Editing a minibinder against a DUF3617 family protein

The starting design is an 85-residue minibinder that lays its third strand and the following loop against a DUF3617 family protein from a Myxococcales bacterium. Every structure and binding outcome here is computed, not measured.

Target: MRSLVASSALVGPCALSAFSACGTSSDTPVDAGPPPCDSVCQDETAVRAIRETMKLVYNLTLQGKPVGKQDQAIACPKGGRAYVYGEASSNAEQGTTAVSLSYEAEACGYQQRDDDVEETYDLVLQGKIQQDGVLAVQPGSSTALVMKSESITVSGTIREPAIPYRIEGCKLEMTQNGNRLTATVCGRTVGVDL

Starting binder: MEEIEKIVKEIEKELGVKIKYEITEADDGEYVVNLEFEGLNPSQDIEEVLKKVKEAFGAPWDVLDEDFYVDFDSNLVVVLYVKKK

Predicted complex (target, then binder):
């Protein structure tokens, strides 16, 4: 009869991670706060973070040369860069900006701590994202964006306390319609409200 | 720089909105003014908003150029290039 050597393996993963060993267990102690950030929550956080990084790069690009042809390298806030090229066109009568922009992220670092929404991340993006569509001051009827990558790498940490997050060479499709963001990342589908 | 901040505050009052702004001094006393309008009423005419912003930078300021874009959060962002006479 073999000794319980499996007990050390059981102690390692099961004892230290009893809540996650069963896969879908989300039960927490009576006094625990919000549910733990599971894989869906982590992907949702990453999709928001990717969008926020693109938003920052977009703003930095257009604040220097608002509309028309774009061909700029933007330093990312936490290191690296993004190369932005393509076209943007604004229409005051409609309150819109139409975009066809490529974002080539080269180790583009972005960090956010946002106590108001309890979202914290420190992520680095690598890869190309193509953005097409329309941004509108009145998003409910007019904002429609598609943001696609054939291969995006995202790495770093999310949440507090920090959770390691990593996806490598994944297909990404993010679609914003009005205030709703839906995405497929590495074949997984998530959606968030903005 | 302080004079521009005063003008931005007046625009906030007139339009009833909050403006997140950034002012960068370029060479020879020119300024790049970025105005992010938060909570703009959906019924407001964007052309009228742009007109009011430009008028707020009247004498002694020259508005050398003005442009705008809509950001990912559906906020209007106005970019002004201004110089004091």

The binder's Phe68 and Val70 form backbone hydrogen bonds with the target, while its Tyr69, Phe72 and Asp73 meet a target helix. Each round edits the template, meaning the best design so far, and is compared with it.

Round 1. The binder's loop residue Phe72 rests against target Arg51, Met54, Lys55, Tyr58, Gln131 and Leu135. Would you expect Phe72Glu to help engagement?

Result: No, it is predicted to hinder engagement severely. No reliable pose emerges. Despite the positive charges nearby, glutamate probably cannot replace the ring's nonpolar packing.

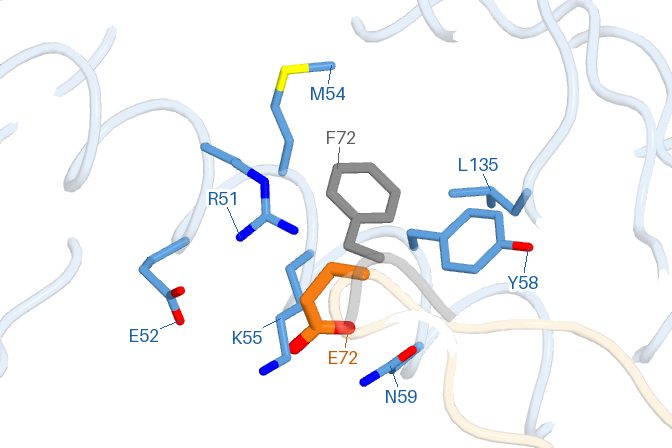
Phe72Glu laid onto the template's pose near target Arg51, Met54 and Tyr58, with the old side chain gray, the new one orange and target residues blue. Only one of the repeated predictions is pictured each time, with dashes for its possible hydrogen bonds; the discussion ignores those that don't recur across predictions.

Round 2. The binder's Phe68 lies along target Ser90, Asn91 and Ala92. Is Phe68Trp likely to make the binder stickier?

Result: No, predicted binding is about unchanged. Tryptophan keeps those neighbours and the backbone bond to Ser90, so the larger ring apparently adds little.

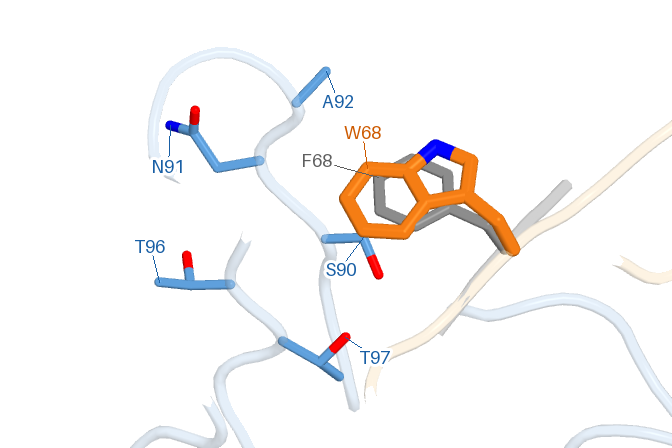
Phe68Trp beside target Ser90, Asn91 and Ala92.

Round 3. The binder's Tyr69 touches target Tyr58, Asn59, Leu62 and Gln63; its Val70 touches Thr96, Thr97 and Leu135 through Val137. Are Tyr69Met and Val70Ala tolerated together?

Result: No, predicted affinity falls sharply. Methionine reaches target Pro66 but loses Asn59 and Gln63. Alanine keeps the backbone bonds but stops packing against Thr96, Thr97 and Val137. Either loss could be responsible.

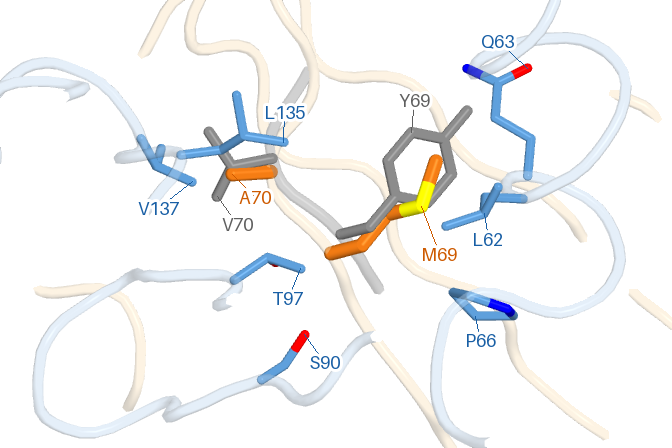
Tyr69Met and Val70Ala near target Leu62, Gln63, Thr97 and Val137.

Round 4. The binder's Glu47, on its second helix, touches target Ala92 and Glu93, while Tyr69 covers the Tyr58 patch. True or false: with Glu47Lys and Tyr69Asp, the binder binds less well.

Result: True, far less well in the prediction. Lysine touches only Glu93. Aspartate hydrogen-bonds to target Tyr58, Gly64 and Thr97 but leaves Asn59 and Leu62. Burying a charge in place of a ring may be costly, though this pair cannot isolate that.

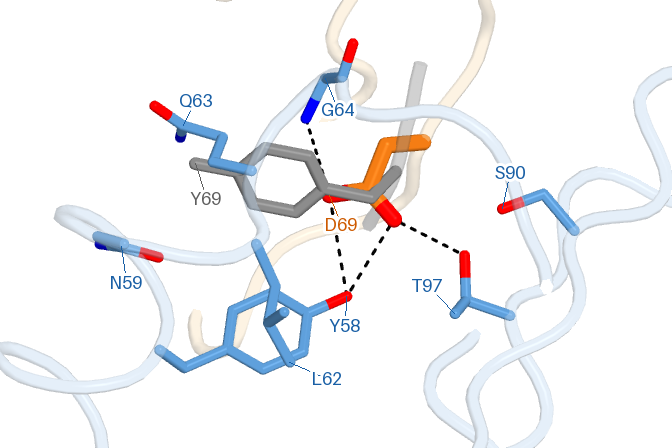
Tyr69Asp near target Tyr58, Gly64 and Thr97.

Round 5. The binder's Tyr69 sits against the target helix, and Tyr81, on its fourth strand, hydrogen-bonds to the backbone of target Gly64. State how Tyr69Lys with Tyr81Leu alters the interaction.

Result: The predicted interaction is greatly diminished. Lysine retains only Tyr58 and Leu62, and leucine, lacking a hydroxyl, makes no lasting contact. Both edits may contribute.

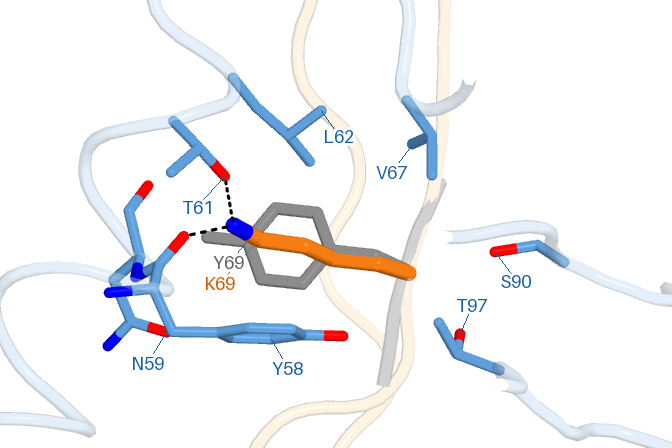
Tyr69Lys near target Tyr58, Asn59 and Leu62.

Round 6. The binder's helical Ile46 touches target Ala92 and Val137, and Val70 sits between Thr97 and Leu135. Summarise the binding consequence of Ile46Met with Val70Leu.

Result: Much reduced binding is predicted. Methionine adds target Gly95, while leucine stops packing against Thr97. These modest shifts hardly explain the drop, although valine's branched shape generally suits a strand well.

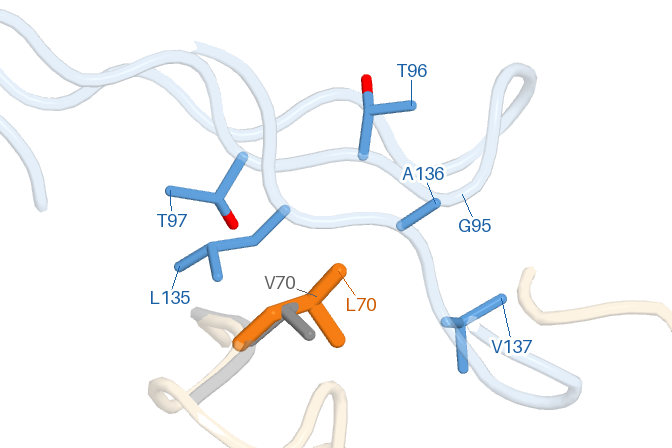
Val70Leu among target Thr96, Thr97, Leu135 and Val137.

Round 7. Val79, on the binder's fourth strand, touches target Pro66. Would you expect Val79Ser to help engagement?

Result: Yes, it is predicted to help, and this design becomes the template. Serine hydrogen-bonds to the backbone of target Gly64, as does binder Asn34 now. Binder Asp67 also bonds to target Val67's backbone, and Tyr69 to Asn59. A small hydroxyl side chain probably suits this loop's exposed backbone.

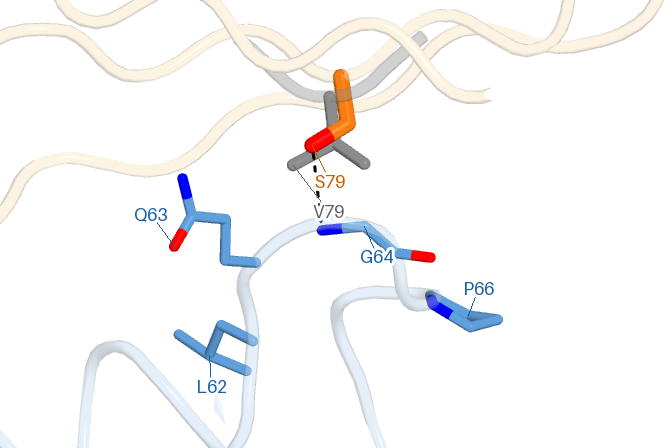
Val79Ser near target Gly64 and Pro66.

Round 8. The binder's Glu47 still lies against target Ala92 and Glu93. Is Glu47Lys alone likely to make the binder stickier?

Result: No, predicted binding stays about level. Lysine forms a salt bridge with Glu93, perhaps too exposed to water to matter. This points to Tyr69Asp as the likelier cause of the drop in round 4.

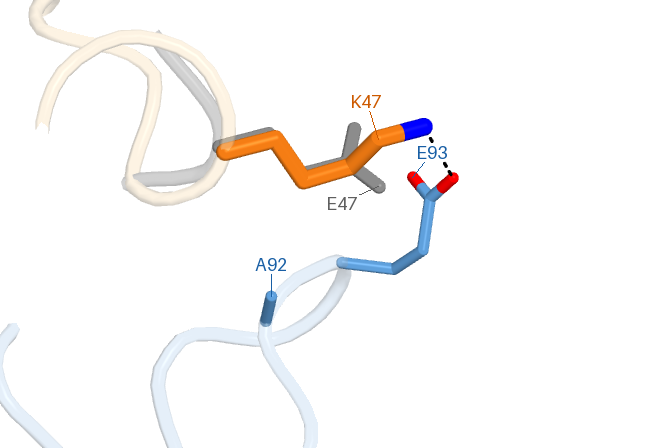
Glu47Lys beside target Ala92 and Glu93.

Round 9. The binder's Ile46 now touches target Ala92, Gly95 and Val137, while its Asp67, on the third strand, touches target Val67 and bonds to its backbone. Are Ile46Val and Asp67Tyr tolerated together?

Result: Yes, predicted affinity even improves, and both edits join the template. Valine keeps the same neighbours. Tyrosine lies along target Gly64, Lys65 and Pro66, and binder Tyr81 regains its Gly64 bond as Asn34 loses its own. A ring covering this loop is a plausible benefit, but neither edit is tested alone.

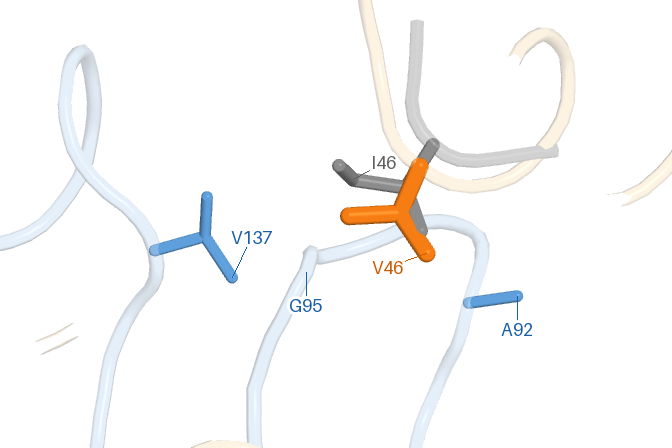
Ile46Val beside target Ala92, Gly95 and Val137.

Round 10. Lys20, on the binder's first strand, has no lasting target contact, and Glu47 sits near the like charge of target Glu93. True or false: with Lys20Glu and Glu47Ser, the binder binds less well.

Result: False; it is predicted to bind about as well. Glu20 stays clear, and serine only grazes Ala92 and Glu93, suggesting that neither position carries much weight.

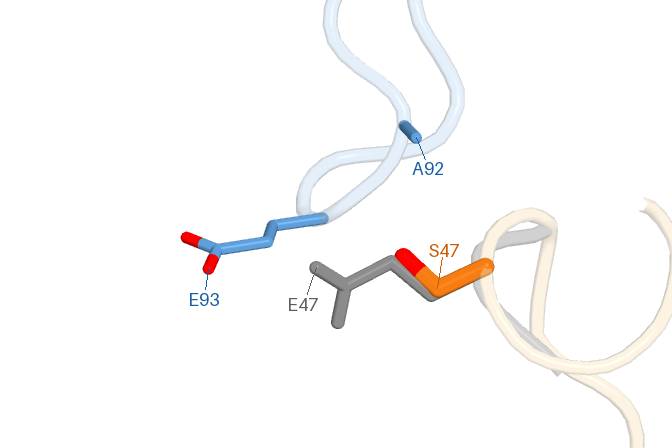
Glu47Ser near target Ala92 and Glu93.

Round 11. The binder's loop residue Lys18 is off the interface, while Phe68 lines target Ser90 through Ala92. State how Lys18Thr with Phe68His alters the interaction.

Result: The predicted interaction is essentially unaltered. Threonine stays clear. Histidine loses Asn91 but keeps Ala92 and the backbone bond to Ser90, which may be what counts.

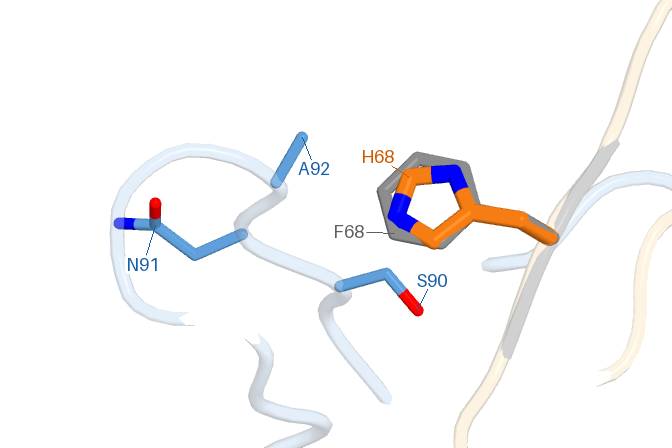
Phe68His beside target Ser90, Asn91 and Ala92.

Round 12. The binder's Glu47 remains beside target Ala92 and Glu93. Summarise the binding consequence of Glu47Ser alone.

Result: Predicted binding is roughly unaltered. Serine hardly reaches either residue. With negative, positive and neutral side chains faring alike, charge seems unimportant here.

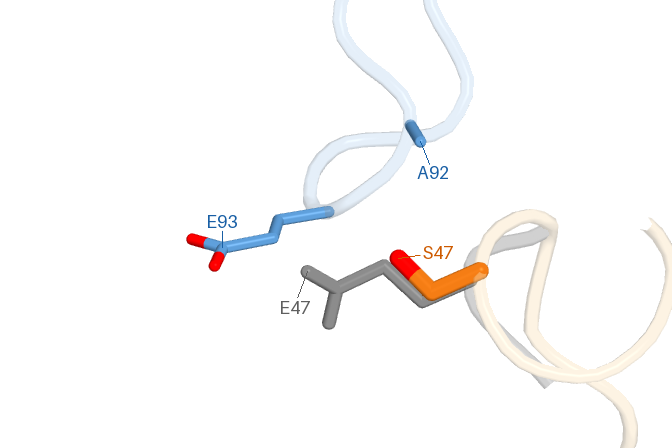
Glu47Ser with target Ala92 and Glu93.

Round 13. The binder's Phe68 rests on target Ser90, Asn91 and Ala92. Would you expect Phe68His alone to help engagement?

Result: No, modelled engagement seems unaffected. The Asn91 contact goes again and the Ser90 bond stays. As with tryptophan, the backbone bond appears to matter more than the choice of ring.

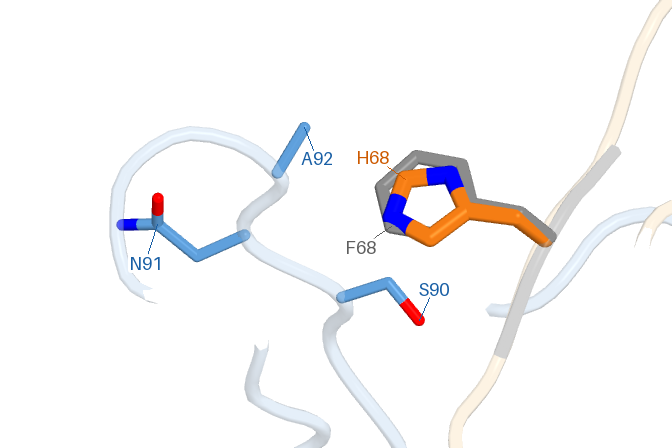
Phe68His with target Ser90, Asn91 and Ala92.

Round 14. Glu22, on the binder's first strand, just brushes target Gln63. Is Glu22Thr likely to make the binder stickier?

Result: No, predicted binding is much the same. Threonine makes no lasting contact, and the original one was probably too slight to matter.

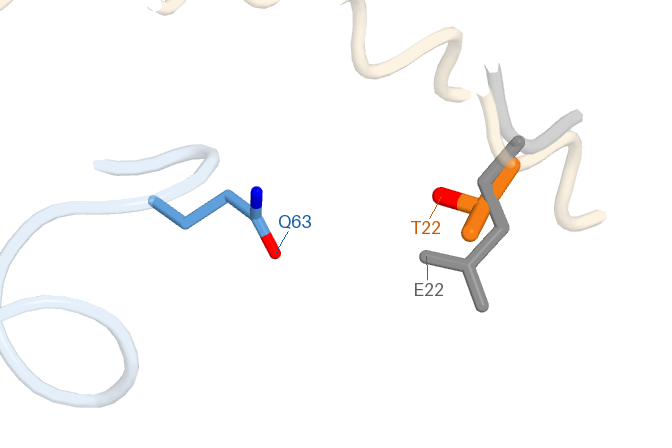
Glu22Thr near target Gln63.

Round 15. The binder's Tyr69 touches target Tyr58, Leu62 and Gln63 and hydrogen-bonds to Asn59. Is Tyr69Phe tolerated?

Result: Yes, with predicted affinity about unchanged. Phenylalanine loses the hydrogen bond but packs against the same residues. Given the drops in designs carrying methionine, aspartate or lysine here, the ring seems to be the useful part.

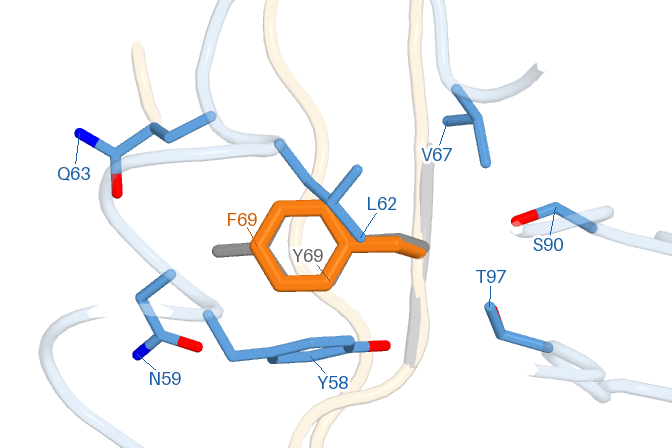
Tyr69Phe among target Tyr58, Asn59, Leu62 and Gln63.

Round 16. The binder's Lys18 and Lys20 both lack lasting target contacts. True or false: with Lys18Thr and Lys20Glu, the binder binds less well.

Result: False; predicted binding holds about steady. Neither replacement engages the target, which probably explains why the charge shift has so little effect.

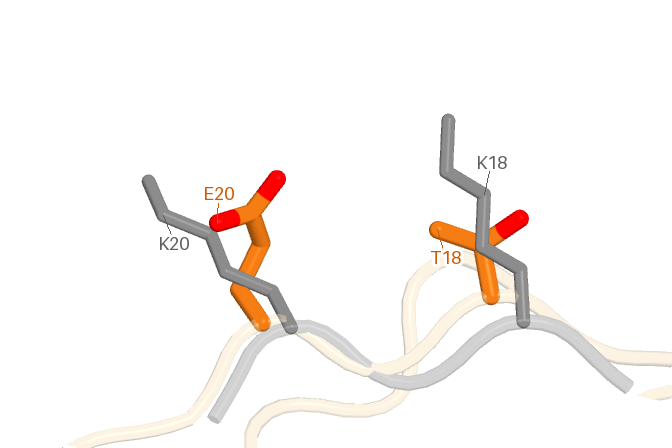
Lys18Thr and Lys20Glu, with no target residue close enough to draw.

Round 17. The binder's Lys20 lies away from the interface. State how Lys20Glu alone alters the interaction.

Result: It leaves the predicted interaction about the same. Glutamate also stays clear, so the reversed charge presumably goes unfelt.

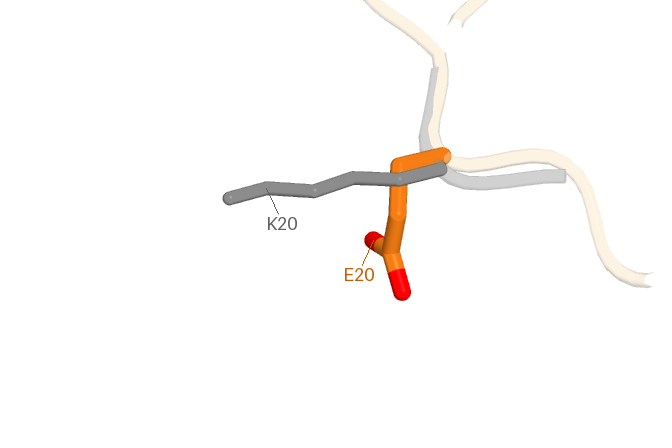
Lys20Glu, with no target residue within drawing range.

The best design overall is the template from round 9, carrying Ile46Val, Asp67Tyr and Val79Ser. It is predicted to bind better than the start, with a confidently modelled interface.

Final binder: MEEIEKIVKEIEKELGVKIKYEITEADDGEYVVNLEFEGLNPSQDVEEVLKKVKEAFGAPWDVLDEYFYVDFDSNLVVSLYVKKK

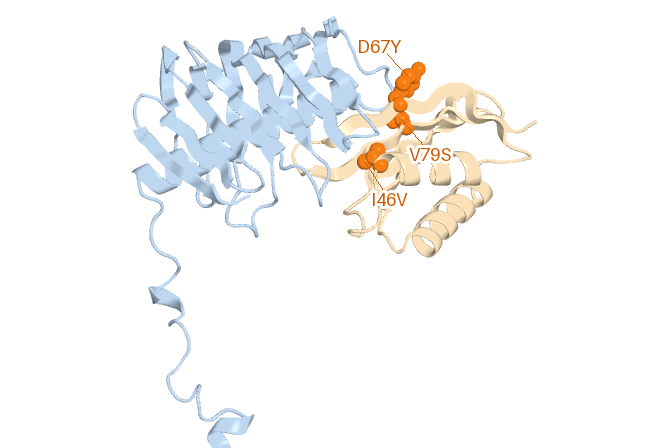
The final complex, with the target pale blue, the binder pale orange and side chains that differ from the start as orange spheres.

The predictions favor a binder with phenylalanine at 72, against target Met54 and Tyr58, and tyrosine or phenylalanine at 69, against Tyr58 and Leu62. Valine at 70 is the safest choice, though its replacements appear only in paired edits. Binder position 68 accepts each ring tried while keeping its backbone bond to target Ser90. The binder's Asp73 forms salt bridges with target Arg51 and Lys55, but its importance is untested.

Along the target's Gly64 to Pro66 loop, the predictions favor serine at binder position 79 and tyrosine at 67, the latter together with valine at 46. Binder Tyr81 also bonds to this loop and seems worth keeping. Binder positions 18, 20, 22 and 47 offer little to gain. The changes to avoid are trading the ring at 69 or 72 for a charged side chain and, less certainly, putting methionine at 69 or resizing position 70.